The target is a CUB domain of mouse suppressor of tumorigenicity 14 protein homolog: CGGFLSDTQGTFSSPYYPGHYPPNINCTWNIKVPNNRNVKVRFKLFYLVDPNVPVGSCTKDYVEINGEKYCGERSQFVVSSNSSKITVHFHSDHSYTDTGFLAEY

The starting binder is a nanobody: EVQLLESGGGLVQPGGSLRLSCAASGRIDPNFVMAWFRQAPGKERELVSEIISSGRTLYADSVKGRFTISRDNSKNTLYLQMNSLKPEDTAVYYCNAYVLYQGTILDYWGQGTLVTVSS

Structure prediction before any mutation:
């Protein structure tokens, strides 16, 4: 899982999407678009196990971008960068899993 | 190719109910995510509810407990049961369906149906 994404736009997802992601994984996507553009990542679907935690305090399964962690069940959202590069980390712990996420950039 | 047509919008008094329908023309793969969005005057379009292939649902906090999303795959139809309607629910409601197919997200939208909640 993970990889280097160099197209001007594309998609990526948690492993086995639309099935449940596996426990105990770490995936990293390095996204680079043409230098004259700022990259945005849109999470169209986002269901990770980590409900009932304070915002920014994800402790089980999470996506991390620019030091910010995203977890739980979330409506569609966008993370923007002021550069042509962005790195997306996905982590799952040993416990229960969920549908994961579907993203486009 | 999928086309989506919403129906069931209208004028209703606060506390009332409406049921929106979204009929799909063409084949909807069971793996489609289907959703309702709404856009109030002067506001950005927002997700109201979605339902994924497993039957799992998600609701915006502002509608939880009042709205119920469902789908009937045999009729290619998505529903939104809206109860205990408030003036704040006034918006154009849009049906959305999307699926990941061969690395590409195929994304379809209806034309919208107006819901007005006013005394």
């Amino acid at each position: 899982c993970g990889g280097f994404l160099s197209d001007t736009q594309g998609t990526f997802s948690s492993p086995y999407y639309p099935g449940h992601y596996p426990p105990n994984i770490n995936c990293t996507w390095n996204i680079k678009v043409p230098n004259n553009r700022n990259v945005k990542v849109r999470f169209k679907l986002f269901y990770l196990v980590d409900p009932n935690v304070p915002v920014g305090s994800c402790t089980k399964d999470y996506v991390e971008i620019n030091g910010e962690k995203y977890c739980g069940e979330r409506s569609q959202f966008v993370v923007s960068s002021n550069s042509s590069k962005i790195t997306v980390h996905f982590h799952s712990d040993h416990s229960y899993t969920d549908t994961g996420f579907l993203a486009e950039y | 190719e999928v086309q989506l047509l919403e129906s069931g919008g209208g004028l209703v008094q606060p506390g009332g109910s409406l049921r929106l329908s979204c009929a799909a023309s063409g084949r909807i793969d069971p793996n489609f995510v289907m959703a309702w969005f709404r856009q109030a005057p002067g506001k950005e379009r927002e997700l109201v509810s979605e339902i994924i292939s497993s039957g799992r649902t998600l609701y915006a906090d502002s509608v939880k407990g009042r709205f119920t999303i469902s789908r009937d795959n045999s009729k290619n139809t998505l529903y939104l049961q809206m109860n205990s309607l408030k003036p704040e629910d006034t918006a154009v409601y849009y049906c959305n369906a999307y699926v990941l197919y061969q690395g590409t997200i195929l994304d379809y939208w209806g034309q919208g149906t107006l819901v007005t909640v006013s005394s």

The site combines target strand residues, including Thr11, Lys44, Tyr47 and Leu102, with loops bearing the acidic Glu73 and Asp98. The binder's CDR2 faces the area around target Tyr47, and its CDR3 the area around target Lys44. Numbering is sequential along each chain, not an antibody scheme.

All structures and binding effects here are predictions, and none has been measured. Each mutant is made from and compared with the reference, the best design so far, initially the starting nanobody.

What does tryptophan in place of Asp107 do in CDR3?

It brings a large predicted loss. The aspartate forms a salt bridge with target Lys44, whereas the mutant cannot be placed reliably on the target. Trading a complementary charge for a bulky neutral ring is a plausible cause.

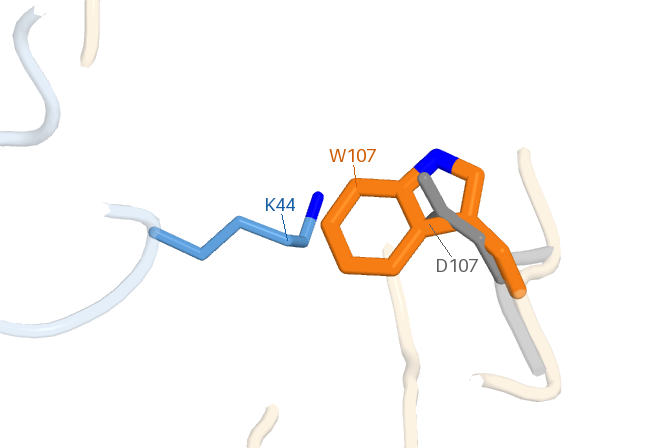
Tryptophan (orange) in place of Asp107 (gray), with target Lys44 (blue). Only one of the repeated predictions is pictured each time, with dashes for its possible hydrogen bonds; only those that persist from model to model count as bonds in the text.

How does glutamate in place of Ile52 fare in CDR2?

The predicted loss is large. Isoleucine rests against target Tyr47 and Thr99, and no dependable complex emerges with glutamate. A negative charge may be unwelcome so near the target's acidic loops.

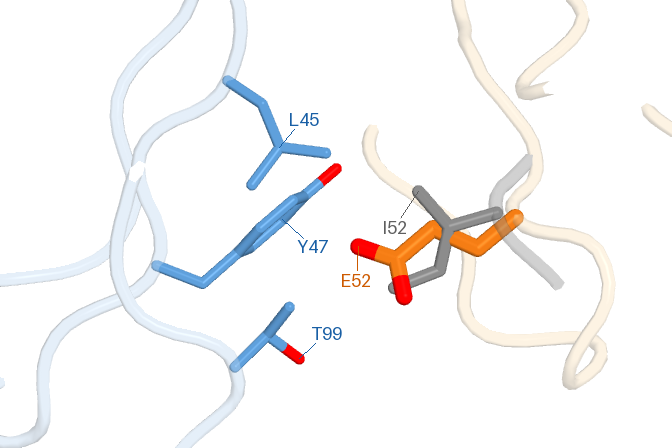
Glutamate in place of Ile52, with target Leu45, Tyr47 and Thr99.

What about tyrosine in place of Arg56 with arginine in place of Leu58?

This CDR2 pair gives a large predicted loss. Binder Arg56 forms salt bridges with target Glu73 and Asp98, Leu58 touches target Glu73 and Arg74, and both lie against target Tyr47. The mutant's contacts are uncertain, but an arginine two positions along apparently cannot make up for what is removed.

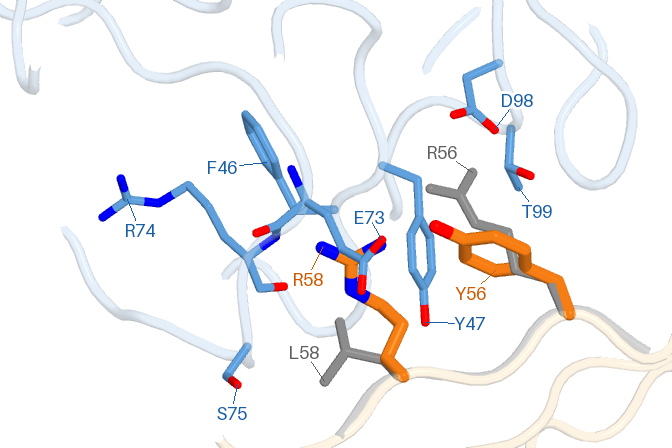
Tyrosine in place of Arg56 and arginine in place of Leu58, with target Tyr47, Glu73, Arg74 and Asp98.

What happens with tyrosine in place of Ile105?

A large predicted loss follows. This CDR3 isoleucine sits among target Thr11, Lys44, Leu102 and Glu104. The mutant finds no convincing fit, perhaps because a long, flat ring is the wrong shape for that space.

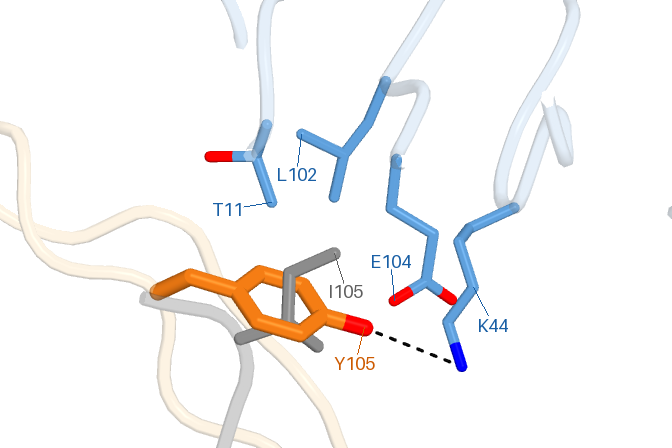
Tyrosine in place of Ile105, with target Thr11, Lys44, Leu102 and Glu104.

How does CDR3 respond to glutamine in place of Tyr98 and valine in place of Ile105?

The mutant shows a large predicted loss and has no trustworthy placement. Binder Tyr98 lies against target Lys44 and Leu102 and hydrogen-bonds to the lysine's backbone, while Ile105 touches the same two residues. Both mutations remove nonpolar surface, and this mutant cannot separate their effects.

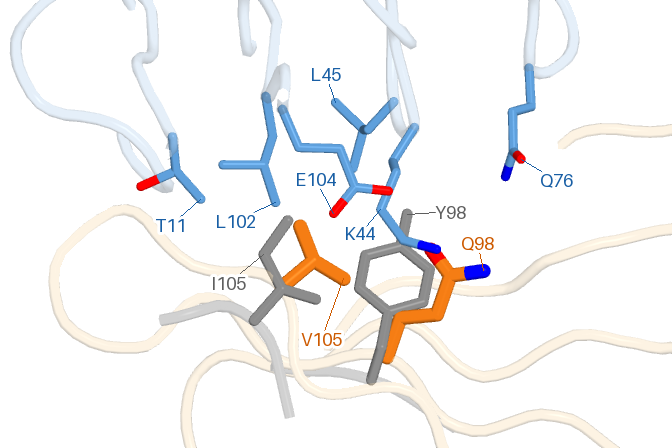
Glutamine in place of Tyr98 and valine in place of Ile105, with target Thr11, Lys44, Leu102 and Glu104.

And alanine in place of Ile105?

That is a large predicted loss, with the binding geometry left unresolved. A lone methyl group probably cannot fill the space that isoleucine occupies between target Thr11, Lys44, Leu102 and Glu104.

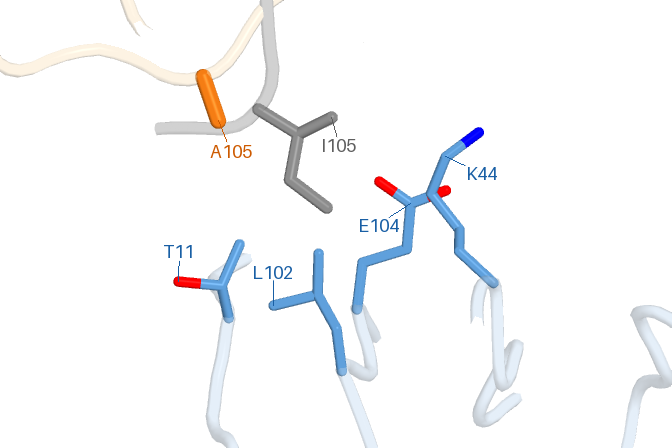
Alanine in place of Ile105, with target Thr11, Lys44, Leu102 and Glu104.

What comes of asparagine in place of Arg56 plus tyrosine in place of Leu100?

Together they produce a large predicted loss. Neutral asparagine cannot keep the arginine's salt bridges, and tyrosine adds bulk where the CDR3 leucine meets target Tyr17 and Leu102. No new contacts can be assigned, and either mutation could be responsible.

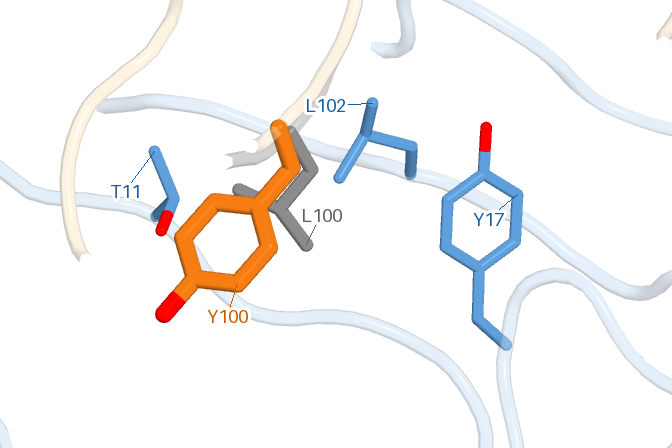
Tyrosine in place of Leu100, with target Thr11, Tyr17 and Leu102.

How do threonine in place of Arg56 and isoleucine in place of Leu58 perform?

The result is a large predicted loss, without a credible complex. Threonine lacks the reach and charge that link arginine to target Glu73 and Asp98, while isoleucine may alter the fit against target Tyr47.

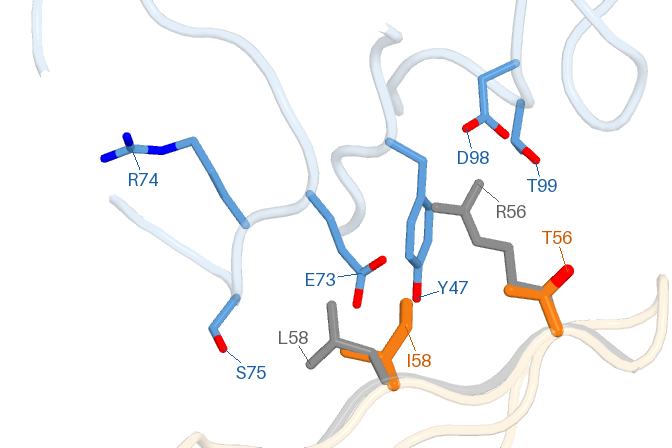
Threonine in place of Arg56 and isoleucine in place of Leu58, with target Tyr47, Glu73, Arg74 and Asp98.

What if tyrosine in place of Arg56 accompanies proline in place of Ile105?

The predicted loss is large, and the binder's position becomes uncertain. Tyrosine gives up the charge facing the target's acidic loops. Proline may both distort the CDR3 backbone and sacrifice the isoleucine's packing around target Leu102.

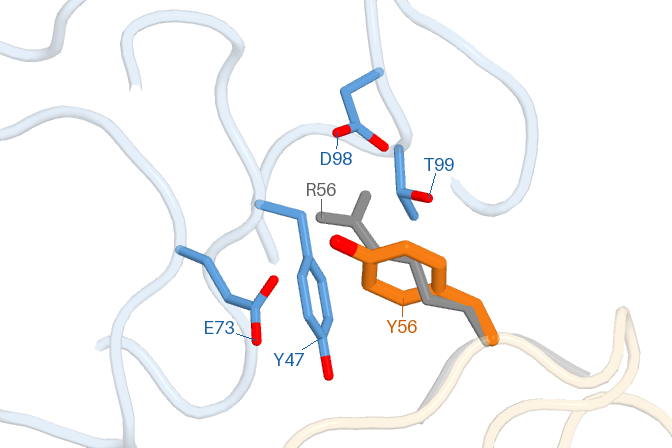
Tyrosine in place of Arg56, with target Tyr47, Glu73, Asp98 and Thr99.

What does isoleucine in place of Leu58 do alone?

It is enough for a large predicted loss. Leucine fits against target Tyr47, Glu73 and Arg74, but its isomer yields no reliable arrangement. The two are alike in size and hydrophobicity, so branching next to the backbone is the likely problem. The earlier loss with threonine in place of Arg56 therefore cannot be pinned on the threonine.

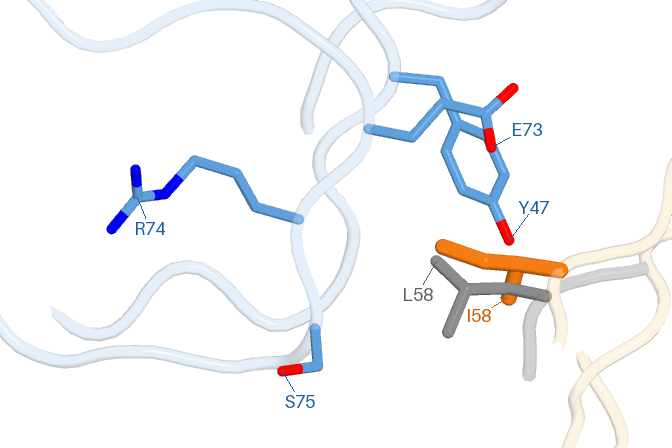
Isoleucine in place of Leu58, with target Tyr47, Glu73, Arg74 and Ser75.

How does tryptophan in place of Tyr98 compare?

Predicted binding is essentially unchanged, so the starting nanobody remains the reference. Tryptophan keeps the contacts with target Lys44 and Leu102 and adds Leu45. However, the hydrogen bond to the lysine's backbone disappears, as does the salt bridge from binder Asp107. The extra packing may roughly offset these costs.

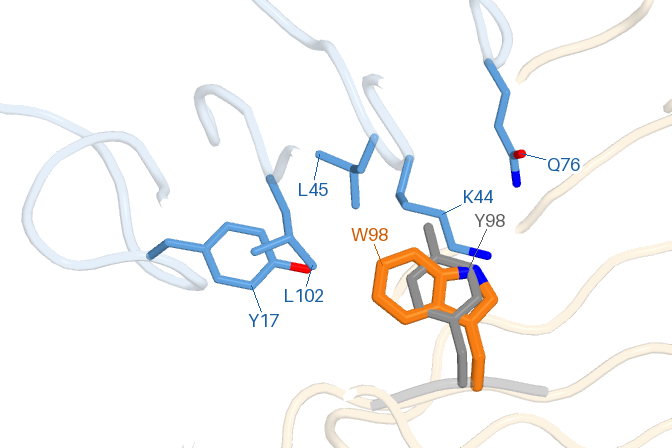
Tryptophan in place of Tyr98, with target Lys44, Leu45 and Leu102.

And phenylalanine in place of Tyr98?

This gives a predicted gain and becomes the reference. The ring still lies against target Lys44, but the backbone hydrogen bond and the contact with target Leu102 are gone. The contacts alone do not explain the gain. One possibility is that the tyrosine's hydrogen bond does not repay the cost of taking its hydroxyl out of water.

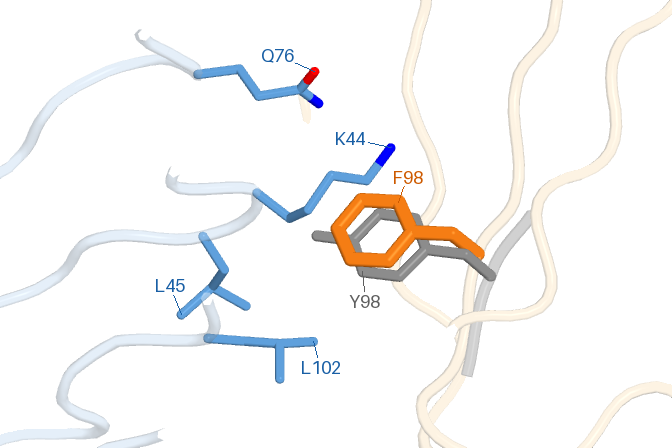
Phenylalanine in place of Tyr98, with target Lys44, Leu45, Gln76 and Leu102.

What follows from threonine in place of Ile52 with tyrosine in place of Leu58?

The pair brings a predicted gain and joins Phe98 in the new reference. Where isoleucine leans on target Tyr47, threonine only grazes that ring and target Leu45. Tyrosine keeps the leucine's contacts in the previous reference with target Tyr47, Glu73 and Ser75, but drops Arg74.

Elsewhere, binder Val33 and Phe98 now reach target Leu45, and the binder's framework Lys64 forms a salt bridge with target Glu73. This suggests that the nanobody settles a little differently, though neither mutation can be credited alone.

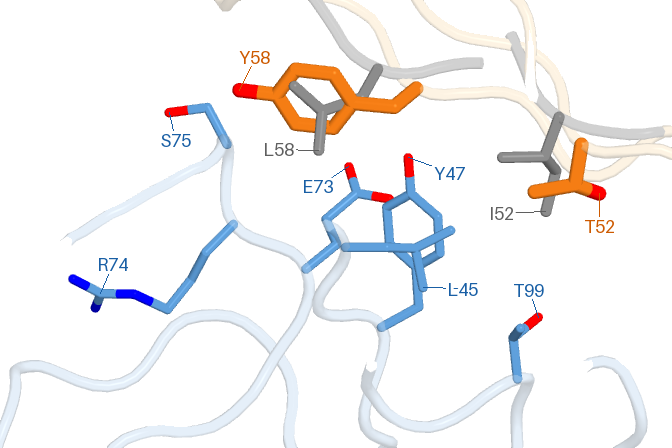
Threonine in place of Ile52 and tyrosine in place of Leu58, with target Leu45, Tyr47, Glu73 and Ser75.

What is the effect of valine in place of Ile105 on this reference?

It causes a large predicted loss. Isoleucine still touches target Thr11, Lys44, Leu102 and Glu104, yet with one carbon fewer there is no dependable complex. Taken with the alanine and tyrosine mutants, this points to a tight requirement for size and shape.

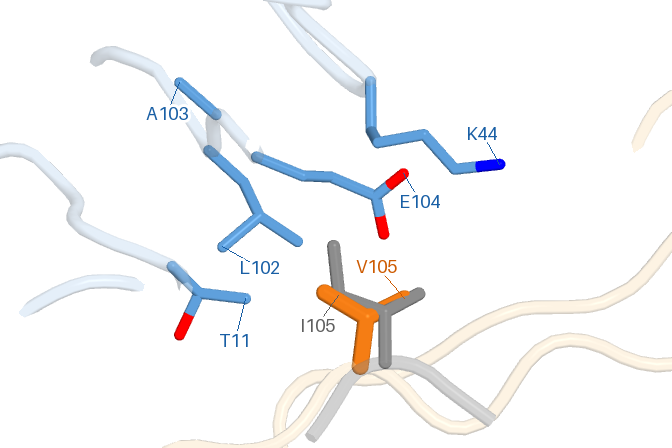
Valine in place of Ile105, with target Thr11, Lys44, Leu102 and Glu104.

How about asparagine in place of Arg56 with methionine in place of Leu100?

A large predicted loss results, leaving the new contacts unknown. The charge that pairs with target Glu73 and Asp98 is removed, and flexible methionine may fit less well than leucine against target Thr11, Tyr17 and Leu102. Their separate costs cannot be told apart.

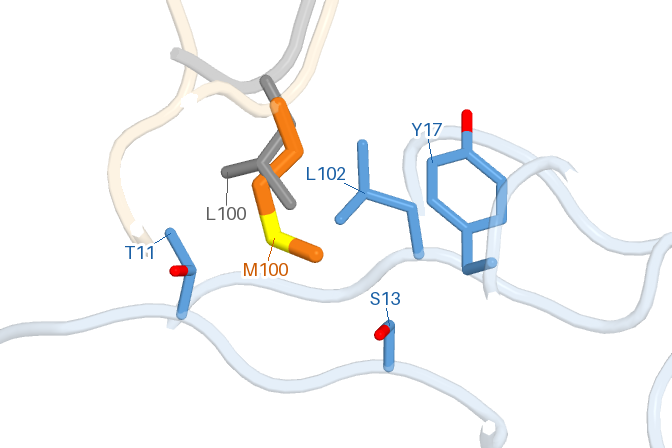
Methionine in place of Leu100, with target Thr11, Ser13, Tyr17 and Leu102.

What happens with asparagine in place of Gly103 in CDR3?

The predicted effect is about neutral, and the reference keeps glycine. Both residues hydrogen-bond through their backbone to target Thr11, which may be why the added side chain matters little.

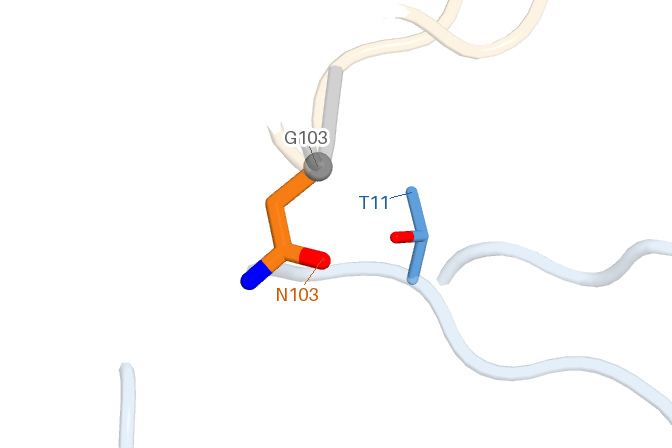
Asparagine in place of Gly103, with target Thr11.

Which design comes out best overall?

It carries threonine in place of Ile52, tyrosine in place of Leu58 and phenylalanine in place of Tyr98. The predicted gain over the start is large, although the modelled interface is only moderately certain.

Its sequence is: EVQLLESGGGLVQPGGSLRLSCAASGRIDPNFVMAWFRQAPGKERELVSEITSSGRTYYADSVKGRFTISRDNSKNTLYLQMNSLKPEDTAVYYCNAFVLYQGTILDYWGQGTLVTVSS

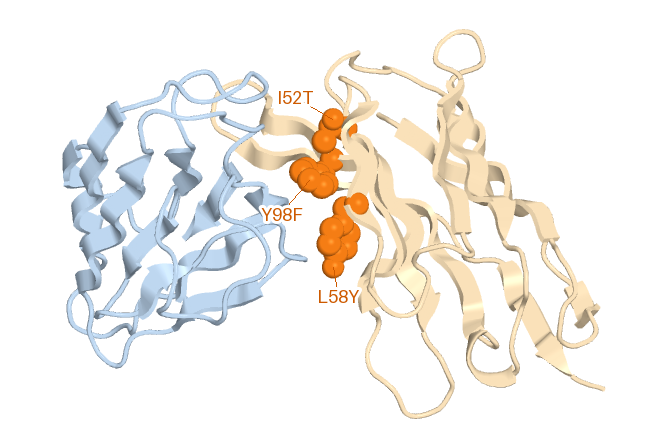
The final complex, with the target pale blue, the binder pale orange and the mutated side chains as orange spheres.

What does this target want from a binder?

Around target Tyr47 and the acidic loops, the predictions favor binder Thr52 and Tyr58 together, with the long, positive Arg56 reaching target Glu73 and Asp98. Every mutant lacking that arginine shows a large predicted loss, though each also carries a second mutation. Binder Glu50 hydrogen-bonds to target Tyr47, and binder Val33, Leu47 and Lys64 add support, all untested by mutation.

In CDR3, the predictions favor an aromatic ring at 98, preferably phenylalanine, isoleucine at 105, and aspartate at 107 to pair with target Lys44. Binder Leu100 supplies nonpolar packing, while position 103 works through its backbone and accepts glycine or asparagine. The predictions argue against glutamate at binder position 52, isoleucine at 58, tryptophan at 107, and either shrinking or enlarging Ile105.